User: An arginine on a strand of holo-[acyl-carrier-protein] synthase faces the light chain of a designed antibody Fv. That enzyme, from a bacterium of the Terrabacteria group, is the target.

Target sequence: MRREAFLESAIDCKSIAYNTAVLETGVDIVEIQRVAELAQRYGERFGQRVFGPEEWQTFRGRPHSLAARFAAKEAVIKALGSPNMALHEIRVVRVPGARPEVELVGRAHQRAEELGVRRVALSISHSHEYAVAVAVLERGPGVDRS

Starting Fv: VH: QVQLQQSDAELVKPGASVKISCKASGYDVDLFPMHWAKQKPEQGLEWIGYISFRSGRIKYNEKFKGKATLTADKSSSTAYMQLNSLTSEDSAVYFCKRGLEGHWGQGTTLTVSS VL: DIQMTQSPASLSVSVGETVTITCRASENIGDYLAWYQQKQGKSPQLLVYAASSLKDGVPSRFSGSGSGTQYSLKINSLQSEDFGSYYCQHVYRSPYTFGGGTRLEIK

Backbone model:
Amino acid sequence: MRREAFLESAIDCKSIAYNTAVLETGVDIVEIQRVAELAQRYGERFGQRVFGPEEWQTFRGRPHSLAARFAAKEAVIKALGSPNMALHEIRVVRVPGARPEVELVGRAHQRAEELGVRRVALSISHSHEYAVAVAVLERGPGVDRS
Amino acid sequence: QVQLQQSDAELVKPGASVKISCKASGYDVDLFPMHWAKQKPEQGLEWIGYISFRSGRIKYNEKFKGKATLTADKSSSTAYMQLNSLTSEDSAVYFCKRGLEGHWGQGTTLTVSS
Amino acid sequence: DIQMTQSPASLSVSVGETVTITCRASENIGDYLAWYQQKQGKSPQLLVYAASSLKDGVPSRFSGSGSGTQYSLKINSLQSEDFGSYYCQHVYRSPYTFGGGTRLEIK
């Protein structure tokens, strides 16, 4: 799947940087049945590798939730613009009634620091068959003391 | 340049409460939760918990529930940790840290003395 | 809770020697391990993340390795600035516990 955000960022990166924030985006869609089948087939290994222990413990057996989180992790990785990180390094955290948040560890954390990421916005939706997630991150220098 | 500036050292009596502050600058606090750790002399680091500036979400190490109360003020980019019912076991250096693997504050030394 | 057993507790070595510090987790923590250096009177600083990835700016004489429950930090050709304390921490699940630490001293 092509990473749309890379192309747009490369085109739009000239001398604007010191006056405006840069937005990076990622989107992912995943078939819920596919995630359910992987979870059933590989069990704890799949869960640990993709979700880590806390998300897996909470959401195993809930295929819509697993697929939504899978899509969210993929969308965030795409927005960070590097494949050199693992899905379990993007941790999706949700408070009832609030928008989903991410917590980054490992290579994902370090990539966000490299880019100077200020915010990550995440939105998730699903139908009966598919989950989709959109990530938008804001990066670039602050302007508060220029 | 990321900075985490903690409040000054405290000398307090047993049974009192103290509130340690951690002011963040050089980044937007929404992305990285503020974590807290306790270090008793030289060794013995313990993770206390974290708070999200964005949502106010909190996670505690069960060992510190009731002892520590985490709050944050996004408008001032400042996180706080209140420690209650102090005993000599609470004498330590307390650090804030940006995210799980991020920058650490300079530390705040707490001395609980009778 | 996951216990992190770090060894040795202290080590007395000379400049130029090679040092290995180990950290054992009570259960599989994957690559979710960080190493920190803390010089006397200072805050800890990240050396290694994801078990084996060096933080930018950390000298190449440092390396992390391991998987599962067994992890190591190796310092080749020790320099005078490397003396201090070293800690592992897992970032696998809360509570995110630390190893007991290793004090590295000049012989």

How should I read the mutations made to this Fv?

Advisor: Each design is compared with the incumbent, the best one so far. All structures and binding changes are computed, with nothing measured in a lab. Numbering runs sequentially along each chain, not by an antibody scheme.

User: Is light-chain Y49L expected to be affinity-enhancing or affinity-reducing?

Advisor: Expected to be reducing. Tyr49, a framework residue, lies against the target's Gly106, Arg107 and Gln110. With leucine, the complex has no reliable pose. The broad ring probably covers this loop-to-helix junction in a way a shorter, branched side chain cannot.

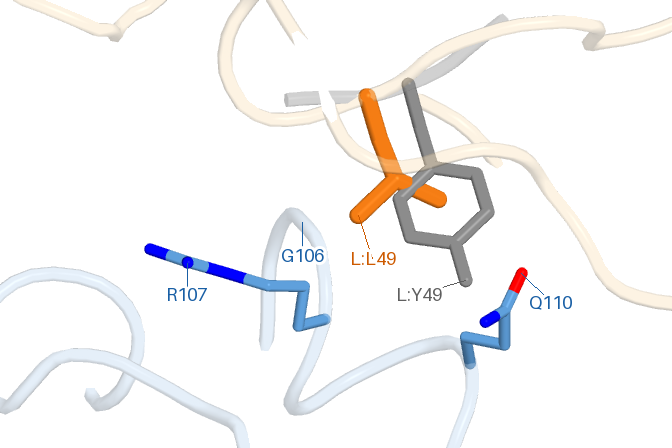
Light-chain Y49L beside Gly106, Arg107 and Gln110, with the old side chain gray, the new one orange and target residues blue. Each close-up shows one of several predicted models, with close polar atoms joined by dashes; the text follows the consensus of the predictions, so the two can differ.

User: Would heavy-chain R54W make a stronger or a weaker candidate?

Advisor: Weaker, the prediction suggests. Arg54 in CDR-H2 rests on the target's Glu101 and hydrogen-bonds to the backbone of its Val120. Tryptophan leaves the docking uncertain, perhaps because a rigid, uncharged ring cannot reproduce arginine's reach.

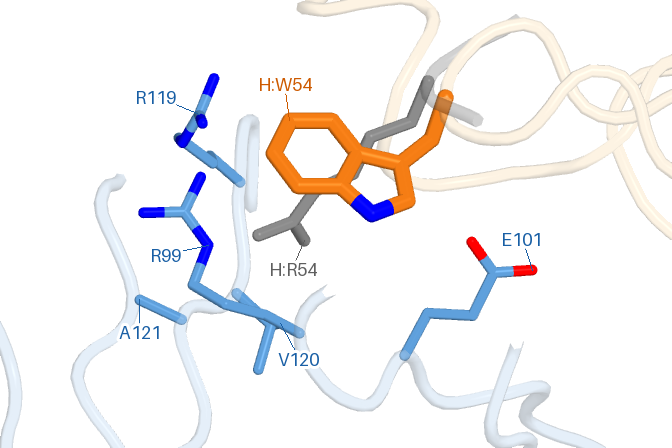
Heavy-chain R54W with the target's Glu101, Arg119 and Val120.

User: Does binding survive heavy-chain D30Q intact?

Advisor: Yes, it is predicted to stay about the same. Neither aspartate nor glutamine at this CDR-H1 position keeps a consistent hold on the target here. The starting design remains the incumbent.

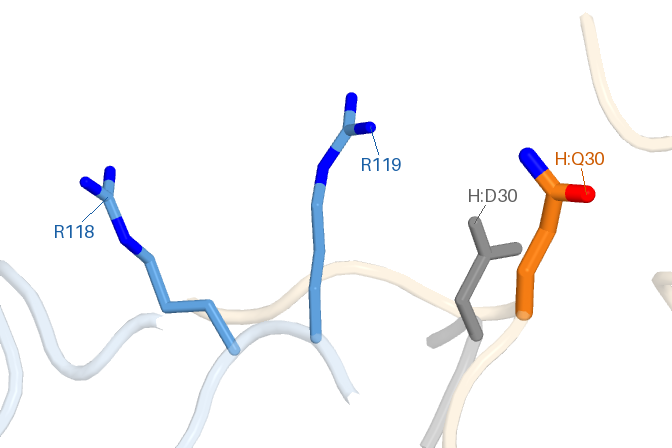
Heavy-chain D30Q near the target's Arg118 and Arg119.

User: Does heavy-chain E101L make this a better binder?

Advisor: No, a far worse one in the model. The binder's Glu101, in CDR-H3, hydrogen-bonds to the backbone of the target's Gly106. Leucine's side chain cannot make that bond, and no dependable complex emerges.

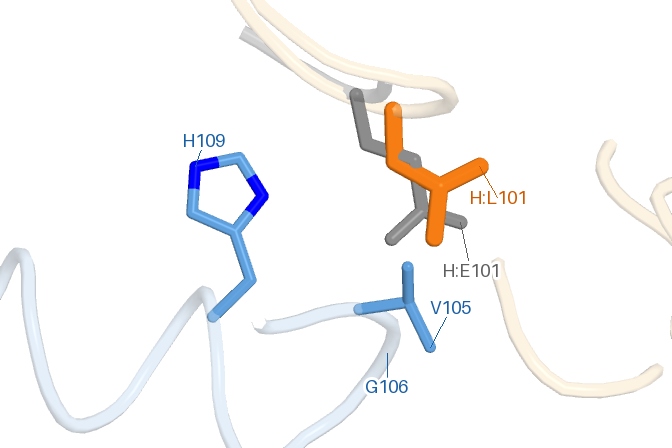
Heavy-chain E101L with the target's Val105, Gly106 and His109.

User: How would you classify heavy-chain E101G: enhancing, reducing or neutral?

Advisor: Strongly affinity-reducing, as computed. Glycine removes the side chain that reaches the target's Gly106, and the pose is again unresolved. Since glycine adds no bulk, crowding alone seems unlikely to explain the trouble at this position.

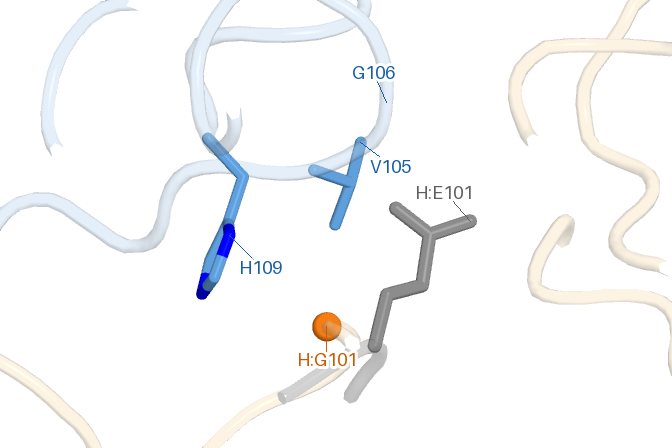
Heavy-chain E101G with the target's Val105, Gly106 and His109.

User: Is binding impaired by light-chain G30L?

Advisor: Not at all; it is predicted to be enhanced. Gly30 in CDR-L1 makes no lasting contact, whereas leucine reaches Gln48 on a target helix, plausibly filling an empty space. Elsewhere, light-chain Lys55 gains a salt bridge to the target's Glu113. This design becomes the incumbent.

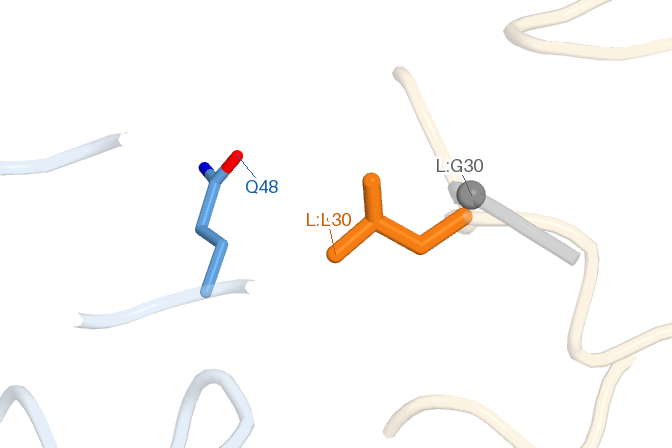
Light-chain G30L beside the target's Gln48.

User: Is heavy-chain L100P expected to raise or lower affinity?

Advisor: Expected to do neither. Proline sits against the target's Val105, as Leu100 in CDR-H3 does. In the light chain, Arg93 gains contact with the target's Pro53 and Tyr96 bonds to its Arg91, while Tyr32 slips off that arginine. These shifts may cancel, and leucine stays.

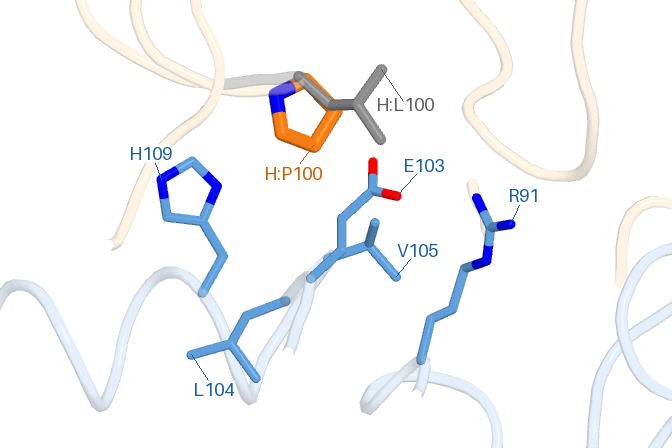
Heavy-chain L100P with the target's Arg91, Glu103 and Val105.

User: Would light-chain L30F be a stronger or a weaker candidate?

Advisor: Much weaker, going by the prediction. Leu30 fits against the target's Gln48, but with phenylalanine the Fv has no trustworthy placement. The space seems to reward more than glycine without accommodating a large, flat ring.

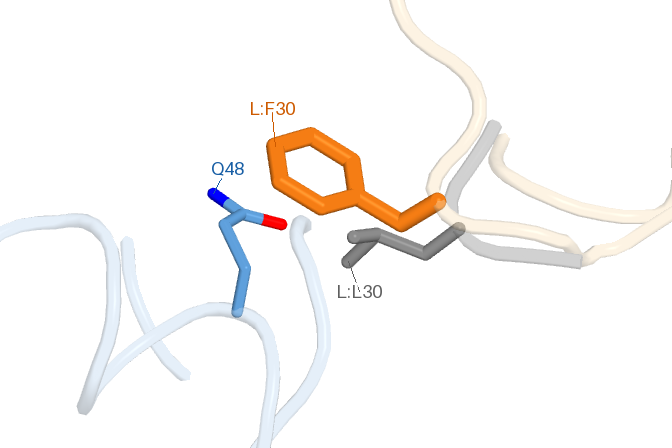
Light-chain L30F beside the target's Gln48.

User: Does binding come through heavy-chain E101V intact?

Advisor: No, predicted binding weakens sharply. Valine cannot replace glutamate's bond to the target's Gly106 backbone, and the docking is unsettled. Leucine, glycine and valine differ in size but all lack the carboxylate, which points to that group as the requirement.

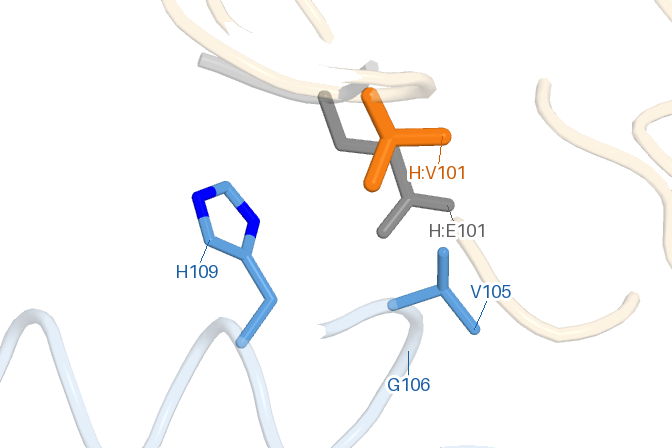
Heavy-chain E101V with the target's Val105, Gly106 and His109.

User: Does heavy-chain L100H make a better binder?

Advisor: Yes, a far better one by prediction. In the incumbent, Leu100 touches the target's Val105; histidine keeps that contact and also meets its Glu103. Heavy-chain Tyr50 and Arg57 close in on Glu103 too, and Arg57 gains a salt bridge to the target's Glu101, though light-chain Tyr32 loses contact with Arg91.

A ring that can donate hydrogen bonds probably suits a spot between a valine and a glutamate better than nonpolar leucine or proline. His100 joins light-chain Leu30 in the new incumbent.

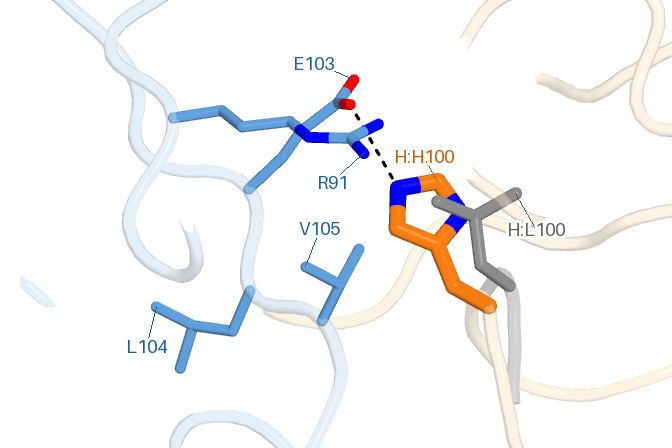
Heavy-chain L100H with the target's Arg91, Glu103 and Val105.

User: Would you class heavy-chain H103K as enhancing, reducing or neutral?

Advisor: Neutral in the model. His103 in CDR-H3 only grazes the target's Glu113, and lysine finds no regular partner despite its charge. Light-chain Tyr32 returns to the target's Arg91, while hydrogen bonds from heavy-chain Ser52 and light-chain Tyr96 drop out. The mutation is not kept.

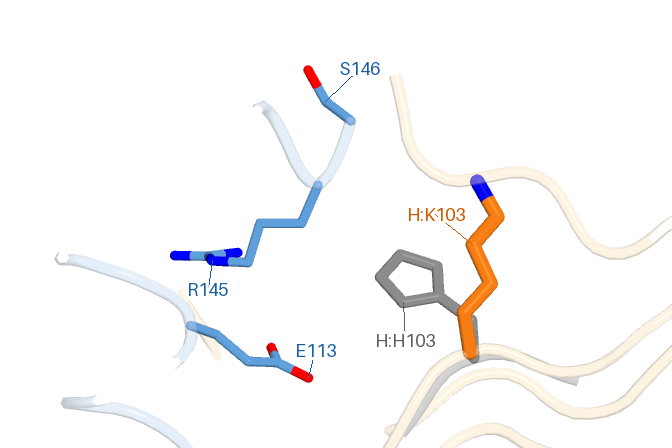
Heavy-chain H103K near the target's Glu113.

User: Is binding impaired by heavy-chain Y50R?

Advisor: Yes, severely, the model predicts. Tyr50 in CDR-H2 both presses against the target's Glu103 and hydrogen-bonds to it. Arginine makes a salt bridge instead, but heavy-chain Asp28 and Asp30 lose the target's Arg119, and Arg57 loses its bridge to the target's Glu101. The new charge pair may come at the price of shifting the neighboring loops.

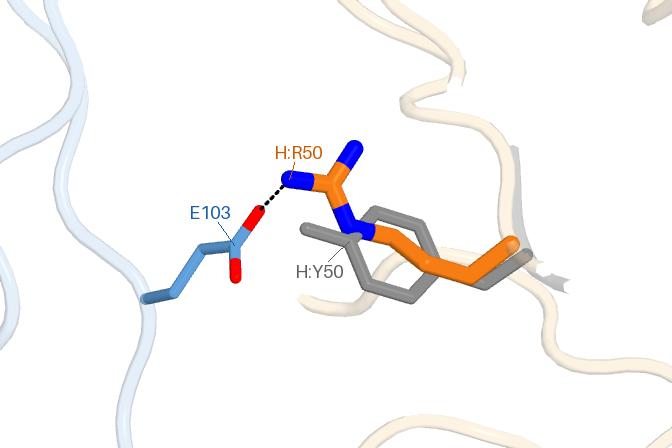
Heavy-chain Y50R beside the target's Glu103.

User: Is light-chain Y32D expected to enhance or reduce affinity?

Advisor: Expected to enhance it. Tyr32 in CDR-L1 hydrogen-bonds to the target's His88 and leans on His88 and Val105. Aspartate gives up the packing, keeps a bond to His88 and forms a salt bridge with the target's Arg91. Light-chain Leu30 also settles against His88.

Pairing with the arginine apparently outweighs the like charge of the target's nearby Glu89, along with hydrogen bonds lost by heavy-chain Glu101 to His109 and light-chain Tyr96 to Arg91. Asp32 is carried into the new incumbent.

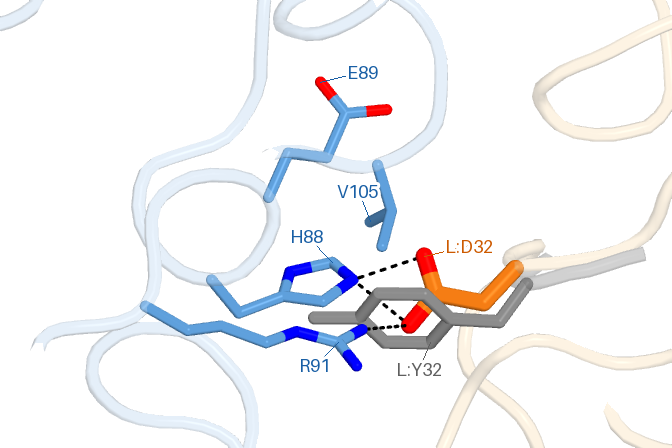
Light-chain Y32D with the target's His88, Glu89, Arg91 and Val105.

User: Would light-chain Y92H be a stronger or a weaker candidate?

Advisor: Neither; it is modelled as about equivalent. Like Tyr92 in CDR-L3, histidine rests on the target's Pro53 and bonds through its backbone to Arg91. The hydrogen bond to the target's Gln48 disappears, while heavy-chain Glu101 regains its backbone bond to His109. Either ring seems adequate, and tyrosine stays.

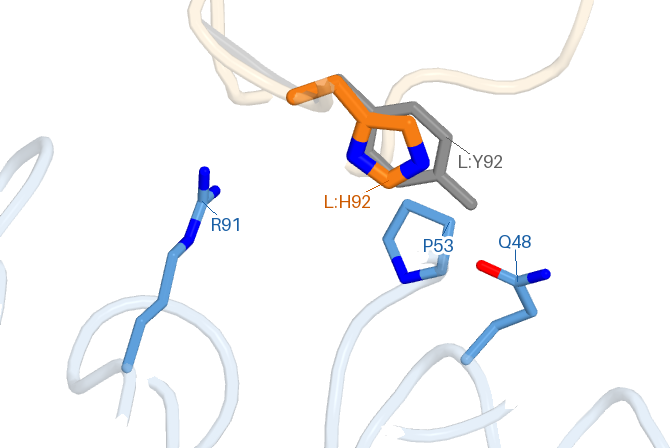
Light-chain Y92H with the target's Gln48, Pro53 and Arg91.

User: Does binding survive heavy-chain L31F?

Advisor: Yes, essentially unchanged in the prediction. Leu31 in CDR-H1 contacts the target's Val117 and Val120, and phenylalanine extends to Val102 and Leu104 as well, with some rearrangement in CDR-H3. This hydrophobic patch has room for the ring, but the contacts do not explain why filling it brings no gain. Leucine is retained.

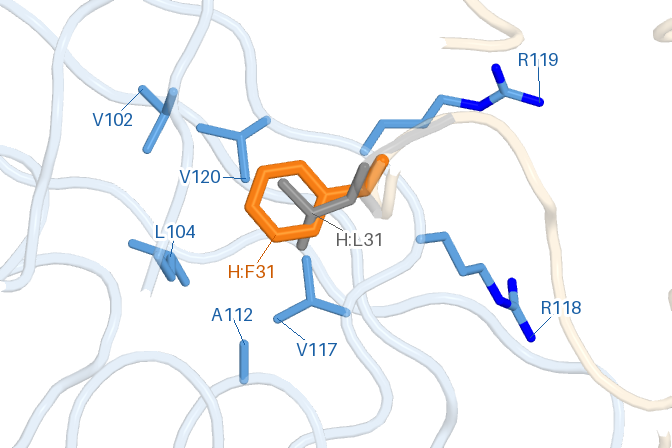
Heavy-chain L31F with the target's Val102, Leu104, Val117 and Val120.

User: Does heavy-chain R57N make a better binder?

Advisor: No, it is predicted to be much the same. Arg57 in CDR-H2 lies across the target's Val93 and Val95 and forms salt bridges with its Glu101 and Glu103. Asparagine keeps only Val95. The bridges may add little because other heavy-chain residues already engage those glutamates. The incumbent stands.

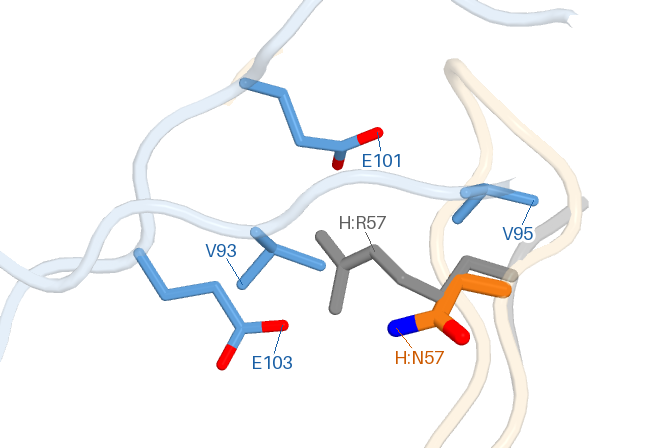
Heavy-chain R57N with the target's Val93, Val95, Glu101 and Glu103.

User: Classify heavy-chain D28N as enhancing, reducing or neutral.

Advisor: Neutral, as computed. Asp28 in CDR-H1 touches the target's Arg118 and pairs with its Arg119. Asparagine keeps the first contact and drops the salt bridge, which may be dispensable with heavy-chain Asp30 also pairing with Arg119. Aspartate stays.

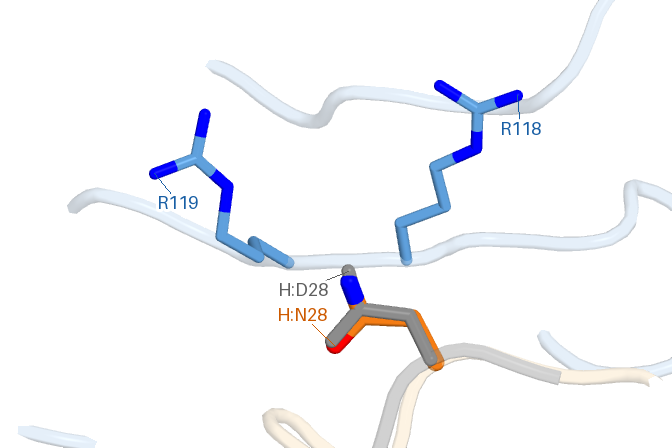
Heavy-chain D28N with the target's Arg118 and Arg119.

User: Which design comes out best overall?

Advisor: The one carrying light-chain G30L and Y32D with heavy-chain L100H. Its interface is confidently modelled, and it is predicted to bind far better than the starting Fv.

Final Fv: VH: QVQLQQSDAELVKPGASVKISCKASGYDVDLFPMHWAKQKPEQGLEWIGYISFRSGRIKYNEKFKGKATLTADKSSSTAYMQLNSLTSEDSAVYFCKRGHEGHWGQGTTLTVSS VL: DIQMTQSPASLSVSVGETVTITCRASENILDDLAWYQQKQGKSPQLLVYAASSLKDGVPSRFSGSGSGTQYSLKINSLQSEDFGSYYCQHVYRSPYTFGGGTRLEIK

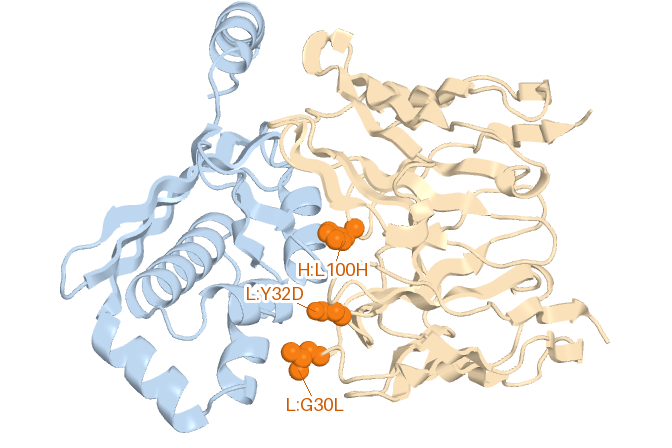
The final complex, with the target pale blue, the binder pale orange and the side chains that differ from the start as orange spheres.

User: What does this target want from a binder?

Advisor: The predictions favor close chemical matching around the target's stretch from Glu103 to Gly106. Glu103 is well served by rings that hydrogen-bond: heavy-chain Tyr50, and His100, which bonds to it in the final design while touching Val105. The Gly106 backbone calls for heavy-chain Glu101, with the ring of light-chain Tyr49 alongside. Heavy-chain Arg54 supplies a long hydrogen-bond donor for the target's Val120 backbone.

In CDR-L1, they favor a medium aliphatic side chain at position 30, against the target's Gln48, and a short acid at 32, facing its His88 and Arg91. They leave latitude at heavy-chain 28, 30, 31, 57 and 103 and light-chain 92, at least for the substitutions tried.

They argue against glycine or nonpolar side chains at heavy-chain 101, large rings at heavy-chain 54 and light-chain 30, leucine at light-chain 49 and arginine at heavy-chain 50. An added salt bridge or a wider hydrophobic contact does not in itself improve predicted binding; it seems to help only where the rest of the interface stays well seated and has a use for it.